The target is a calponin-homology (CH) domain-containing protein from Trichoplax.

Target sequence: MADIAPGYWLSPPKTYSSRDKRDLGKEMKVLHWISAIIGRSLGDDNAPAKLRDGIALCELINQLQPGSVSSITRSRSSFGKIQNISKFLKAAELYGVNKEDLFLPSTLYDGHHMVEVINAIESLALRVSHML

Starting minibinder: MSDEEALREVKRVAFRFFRRLARAAKSPEALREVYREFQEAAAEYQKKFADSPVVQARLELYSEGPKALFELLLEYVREEERRRRRRRR

Folding the sequences together gives this model.
């Protein structure tokens, strides 16, 4: 049986803009950085799925500033995952990430505009120098 | 030294390098210097803890993290230099 699904497209859509374009190399580097901070591997690819439940992001900010997220939900529900993402975003803002560099919880949960998600994490990484 | 003590030391050193890399993110030369020092420290820790599979696994994780941060920050600094040139009056 021929597999004509995801690997079949050979070029981006004509209406695709550079701000919507994913940078898979940068996503891999972000996964590696988060993995080192939280002490467990997130692998090399598929950042939308790996970050979708918000757990790794909450662990990340708690390593940078202990106590930033007091409880991390392990629920399989969309509500719990979106709640984790929202807790991370609030903690990142308190840590020093500018509000305009953050994303909406739905951006990550739906896996759309991953450039915005990655840019926010990079902004957080730049602020690591503000740690103790 | 116990594995627990070694893991704490390795983490402390790795987090120091993360902070140093972020602080050096105003100059490609400063970033490269800090990263070179990280590579030297990592090599020393690989020798120091060669007999600990637990510590070796953690050192493998930490070899990717600072490399990734270094590359992200180097790209950031180069992009900022290009933006400054475009905005000059």
């Amino acid at each position: 049986m021929a597999d004509i699904a995801p690997g079949y497209w050979l070029s981006p859509p004509k209406t695709y803009s550079s701000r919507d374009k994913r940078d898979l190399g940068k996503e891999m580097k972000v996964l590696h950085w988060i993995s080192a901070i939280i002490g467990r591997s997130l692998g090399d690819d598929n950042a939308p799925a790996k970050l979708r439940d918000g757990i790794a992001l909450c662990e990340l900010i708690n390593q940078l500033q202990p106590g930033s997220v007091s409880s991390i939900t392990r629920s399989r529900s969309s509500f719990g995952k979106i709640q984790n993402i929202s807790k991370f975003l609030k903690a990142a803002e308190l840590y020093g990430v500018n509000k305009e560099d953050l994303f909406l919880p739905s951006t990550l949960y739906d896996g759309h505009h991953m450039v915005e998600v990655i840019n926010a994490i990079e902004s957080l990484a730049l602020r690591v120098s503000h740690m103790l | 030294m116990s594995d627990e003590e070694a893991l704490r030391e390795v983490k402390r050193v790795a987090f120091r390098f993360f902070r140093r890399l972020a602080r050096a993110a105003k100059s490609p030369e400063a970033l490269r210097e800090v990263y070179r020092e990280f590579q030297e420290a990592a090599a020393e820790y690989q020798k120091k803890f060669a007999d600990s599979p637990v510590v070796q696994a953690r050192l493998e994780l930490y070899s990717e993290g600072p490399k990734a941060l270094f590359e992200l920050l180097l790209e950031y600094v180069r992009e900022e230099e290009r933006r400054r040139r475009r905005r000059r009056r």

All structures and binding effects described here were computed with a model rather than measured.

The first mutant, R23A/A68G/Y76R, was computed to bind more tightly than the starting design. On the binder's third helix, Y76 had rested against the target's L126. Arginine kept that contact and added a salt bridge to the target's E122, a plausible source of the gain, though the replacements were not tested separately. G68 nearly let go of the target's K29, and A23 gave up a marginal contact with its S129. This mutant became the template, the design on which further replacements were made.

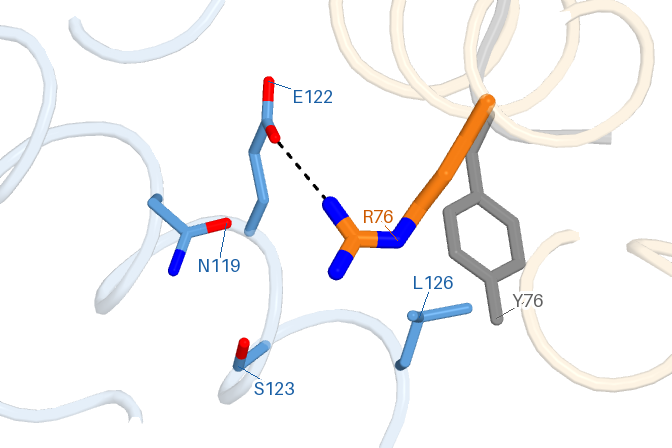
Binder replacement Y76R beside the target's E122 and L126, with the old side chain in gray, the new one in orange and target residues in blue. Throughout, dashed lines are the polar contacts of just the one model drawn; the description keeps to bonds found in a majority of the models.

For A22G/L61Y/E71Q, the predicted verdict was strongly unfavorable. The model could not place this binder with confidence, so only the old contacts offer clues. A22 had touched the target's L126, L61 had lain along its G39, R40 and S41, and E71 had paired with its K29. Glycine can loosen a helix and glutamine cannot form a salt bridge, so several causes are possible.

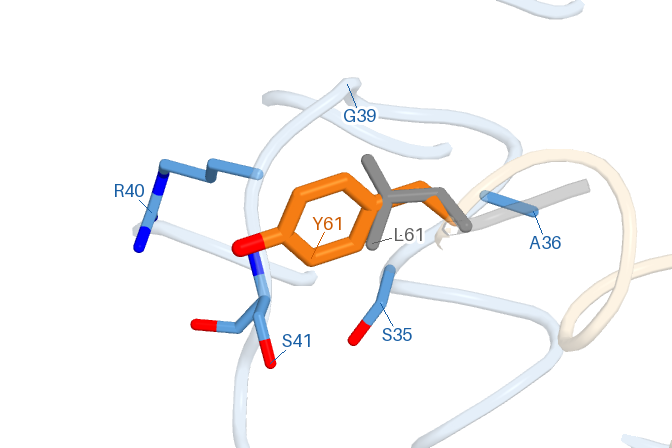
L61Y laid onto the earlier design's pose, near target residues S35, A36 and G39 to S41.

In this binder, F15Y/L69Y sharply reduced predicted binding, leaving no reliable pose. F15, on the first helix, had packed against the target's I37 and Q63, and L69, on the third, against its W33. Both replacements brought a hydroxyl to largely greasy contacts, and position 69 also gained bulk that may not have fitted.

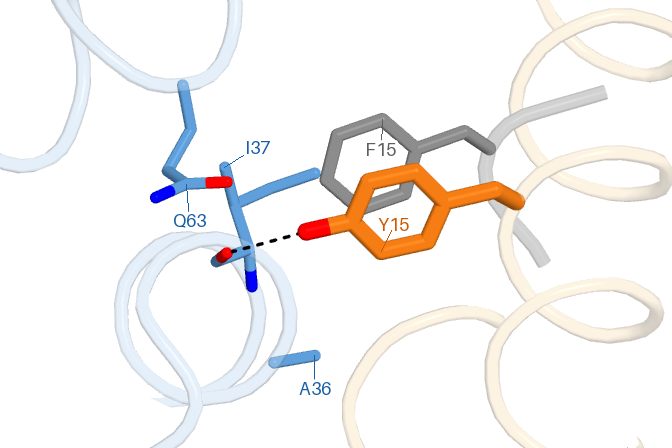
F15Y with the target's A36, I37 and Q63.

R19A/R87G was predicted to make the binder superior to the template. On the first helix, R19 had packed against the target's V128, while alanine reached both V128 and L132. A small nonpolar side chain may suit this hydrophobic patch better than a long charged one. Position 87 had no lasting target contact before or after, though an indirect contribution is possible. Both replacements were carried forward.

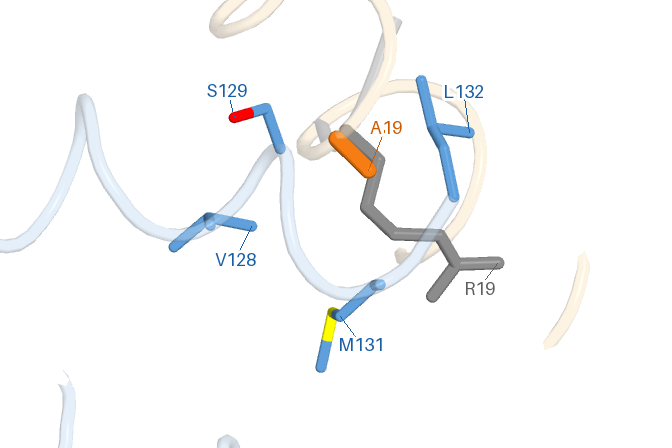
R19A among the target's V128, S129, M131 and L132.

With G68A/R76Y in place, the binder was expected to bind worse. This restored two starting residues. A68 regained its packing on the target's K29, and Y76 still touched the target's L126, but the salt bridge to E122 disappeared. The result supports keeping G68 and R76 together, with the charge pair the likelier reason.

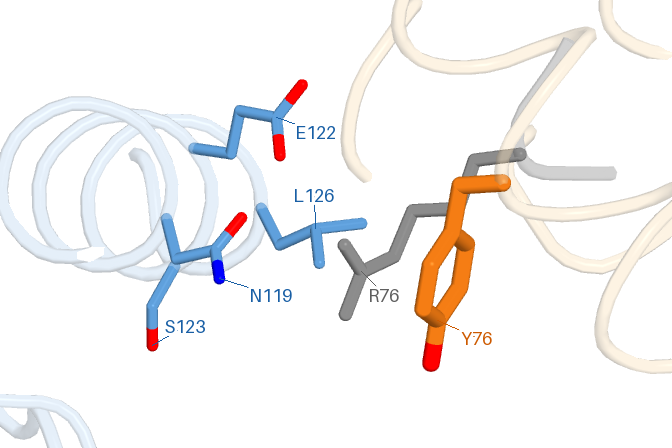
R76Y beside the target's E122 and L126.

Much weaker binding was computed for R16Q/R20P. Both arginines sat on the first helix near the target's L132, with R20 packing against it and R16 only grazing it. Neither replacement held that contact, and the binder's A19 slipped off the target's V128. Proline lacks the backbone hydrogen a helix needs, so it may have distorted this stretch.

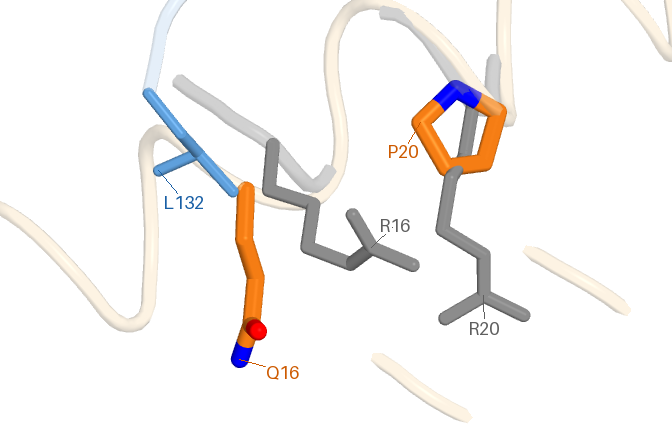
R16Q and R20P near the target's L132.

The modelled verdict on V13A/G68A/R76Y was heavily unfavorable. Again A68 touched the target's K29 and Y76 lost the bridge to E122, but the binder's E71 now lost its bridge to K29 too. The drop exceeded that of G68A/R76Y alone, pointing to V13A. Since position 13 made no steady target contact, valine may help by supporting the binder's own fold.

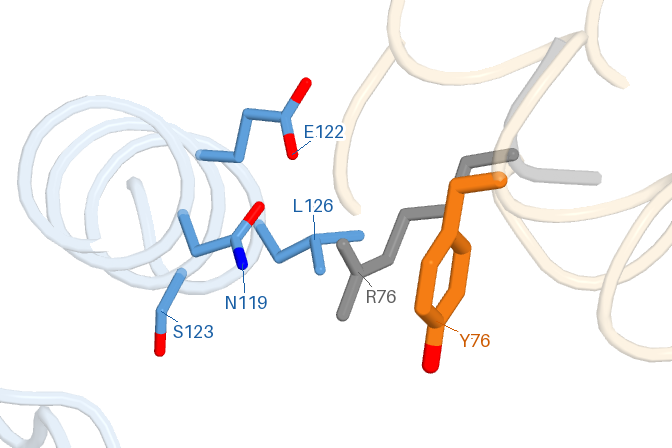
R76Y and the target's N119, E122, S123 and L126.

L61M/E71D cut predicted binding steeply. Methionine touched the target's S35 and G39 but left its R40 and S41, which leucine had covered. Aspartate at binder position 71 stayed against the target's K29 without forming the salt bridge, presumably because it is one carbon shorter than glutamate. Either loss could have mattered.

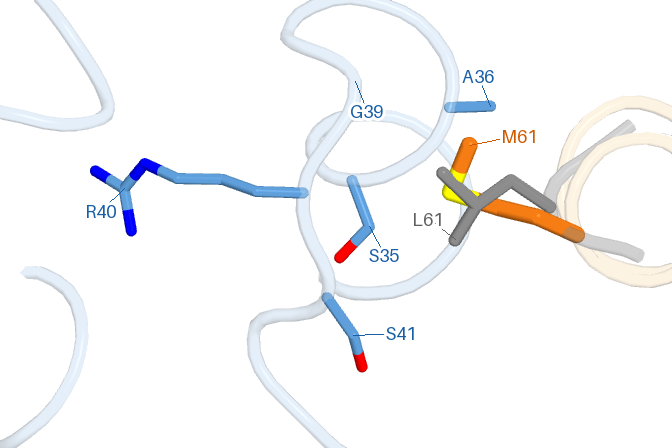
L61M alongside target residues S35, A36 and G39 to S41.

F15R/A19R left the binder far inferior to the template in the prediction, with no trustworthy placement. F15 had nestled against the target's I37, Q63 and M131, and A19 against its V128 and L132. Earlier designs had docked with R19, so suspicion falls mainly on putting a charge in place of the F15 ring.

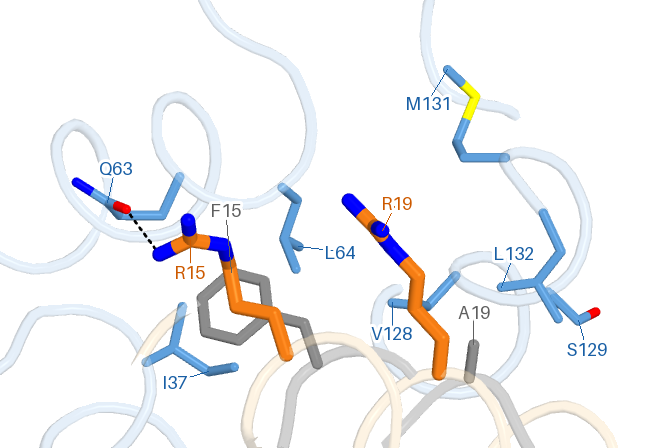
F15R and A19R with target residues including I37, Q63, V128, M131 and L132.

Carrying F18I/E71H/E79D, the binder was expected to bind much worse, and its pose was uncertain. F18 on the first helix had spanned the target's W33, A36 and I37, a surface that isoleucine may be too short to cover. Histidine would probably also forfeit E71's salt bridge to the target's K29. The binder's E79 had only brushed the target's K26.

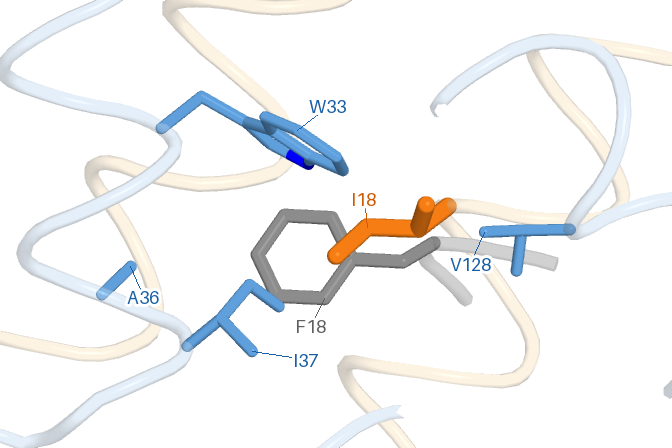
F18I with the target's W33, A36, I37 and V128.

The calculation for F15I/Y62R gave far weaker binding and no dependable pose. Isoleucine kept position 15 hydrophobic but removed the flat ring that had met the target's I37, Q63 and M131. On the third helix, arginine put a charge where Y62 had contacted the target's A36. Either change could have spoiled the nonpolar packing.

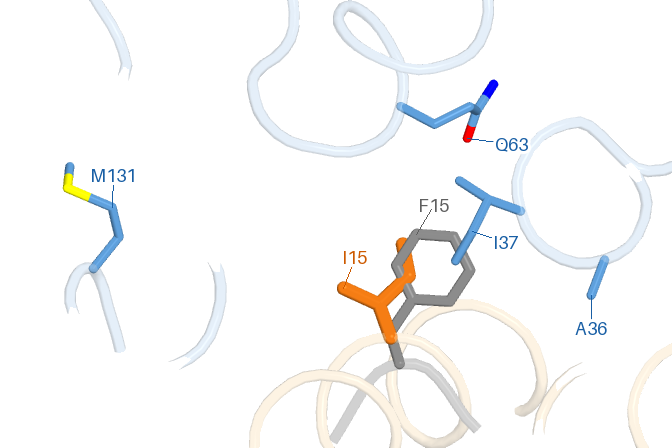
F15I with the target's A36, I37, Q63 and M131.

For R8A/P66Q, the predicted verdict was favorable. Neither position had a steady target contact before or after, so direct contacts do not explain the gain. Removing a proline from the third helix may have steadied it, and the nearby binder residue L61 did extend its packing to the target's S35 and A36. This mutant became the template.

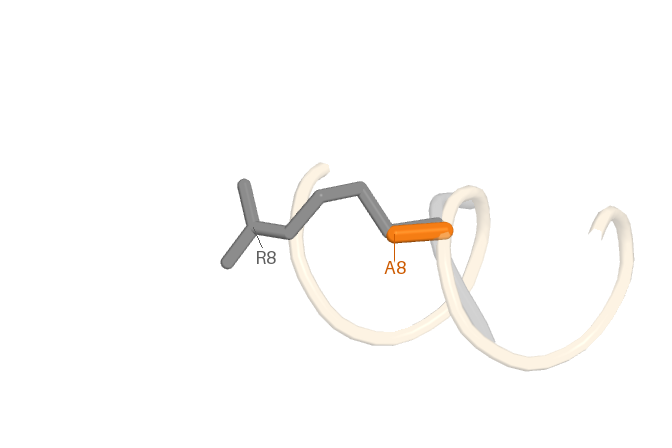
R8A on the binder, with no target residue close enough to be drawn.

A25W/L61Y reduced binding in the model. In the loop after the binder's first helix, tryptophan turned a glancing contact with the target's L126 into real packing. Y61, however, kept only the target's G39, R40 and S41, losing S35 and A36. The larger ring may follow this surface less closely than leucine does.

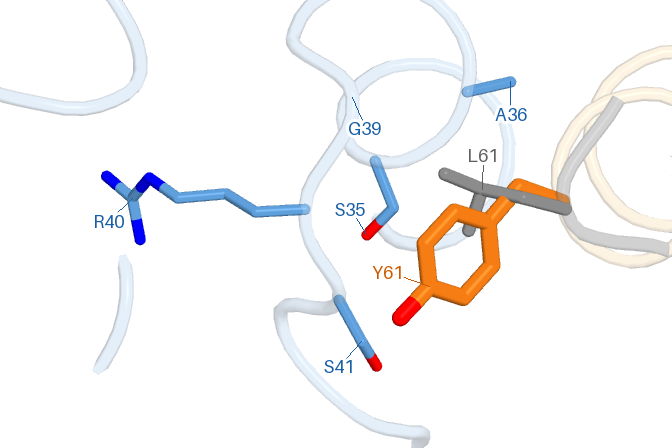
L61Y with target residues S35, A36 and G39 to S41.

By prediction, L61E/L72P ranked far below the template, and the model settled on no convincing pose. L61 had covered the target's S35, A36 and G39 to S41, while L72 had packed against its K26, V30 and E122. Both hydrophobic contacts were replaced at once, and proline probably disrupted the third helix as well.

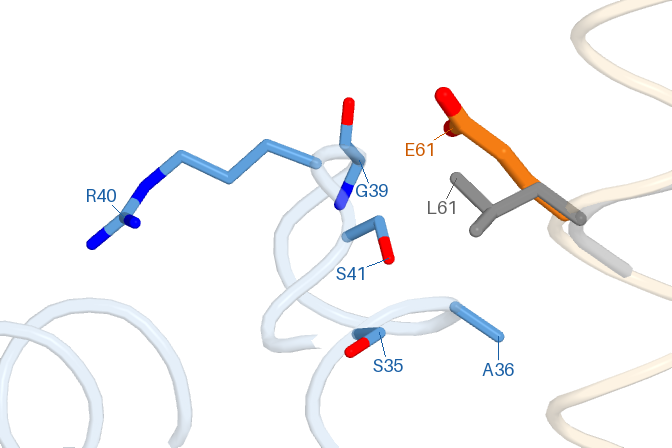
L61E laid onto the earlier design's pose, near target residues S35, A36 and G39 to S41.

With R16W/A25R/L61A, the binder was expected to hold the target far less well. Alanine reduced L61's broad footprint to a faint touch on the target's A36, and W16 made less contact with the target's L132 than arginine had. R25 did pack on the target's L126, but that apparently could not offset the losses.

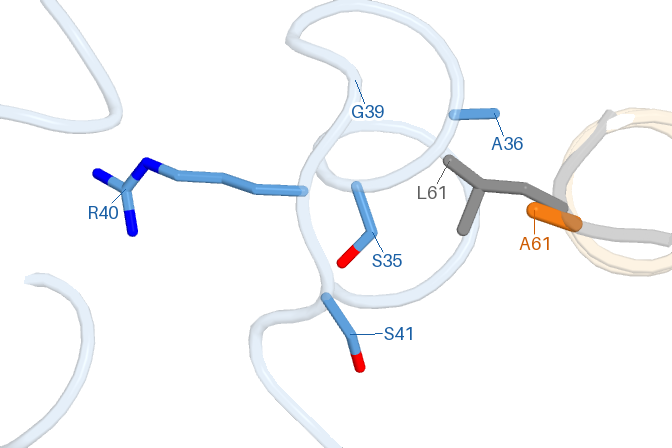
L61A beside target residues S35, A36 and G39 to S41.

Weaker binding was computed for A22M/Y62F/E64K. F62 retained the contact with the target's A36, and K64 stayed on its H32 while removing a like-charge clash with its D44. M22, though, traded the target's L126 for A125, and the binder's A19, L61 and L72 each lost a contact. The longer methionine may have nudged the helices out of position, but its effect was not isolated.

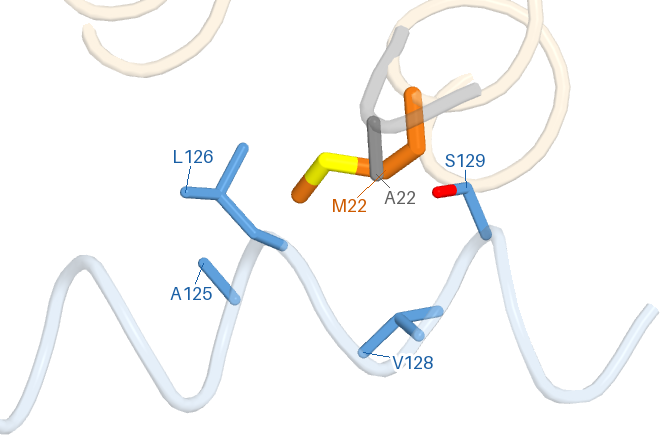
A22M among the target's A125, L126, V128 and S129.

The best design overall was therefore the template carrying R8A/R19A/R23A/P66Q/A68G/Y76R/R87G. It was predicted to bind far better than the starting design, with a confidently modelled interface.

Final sequence: MSDEEALAEVKRVAFRFFARLAAAAKSPEALREVYREFQEAAAEYQKKFADSPVVQARLELYSEGQKGLFELLLERVREEERRRRRGRR

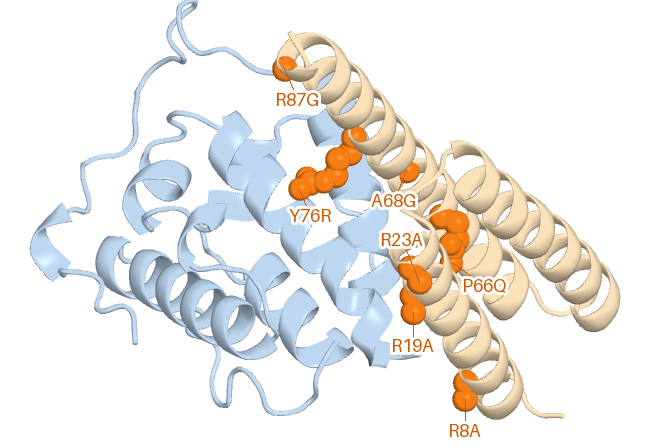
The final complex, with the target in pale blue, the binder in pale orange and side chains that differ from the start as orange spheres.

The predictions favor a binder that presents two intact helices with closely fitted nonpolar side chains. On the first, that means phenylalanines at 15 and 18 over the target's W33, A36, I37 and M131, small alanines at 19 and 22 against its L126 to L132 stretch, and R16 and R20 alongside its L132. On the third, they favor leucine at 61 along the target's S35 to S41, Y62 on its A36, and leucines at 69, 72 and 73 against its W33, V30 and L126 respectively. Complementary charges also appear useful, with the binder's R76 meeting the target's E122 and E71 lying by its K29.

Most of these preferences are inferred from replacements made together. With that caveat, the predictions argue against prolines within the contact helices, charges in place of hydrophobic anchors, swapping out F15 or L61 even for similar residues, and trimming V13 just because it makes no steady contact with the target.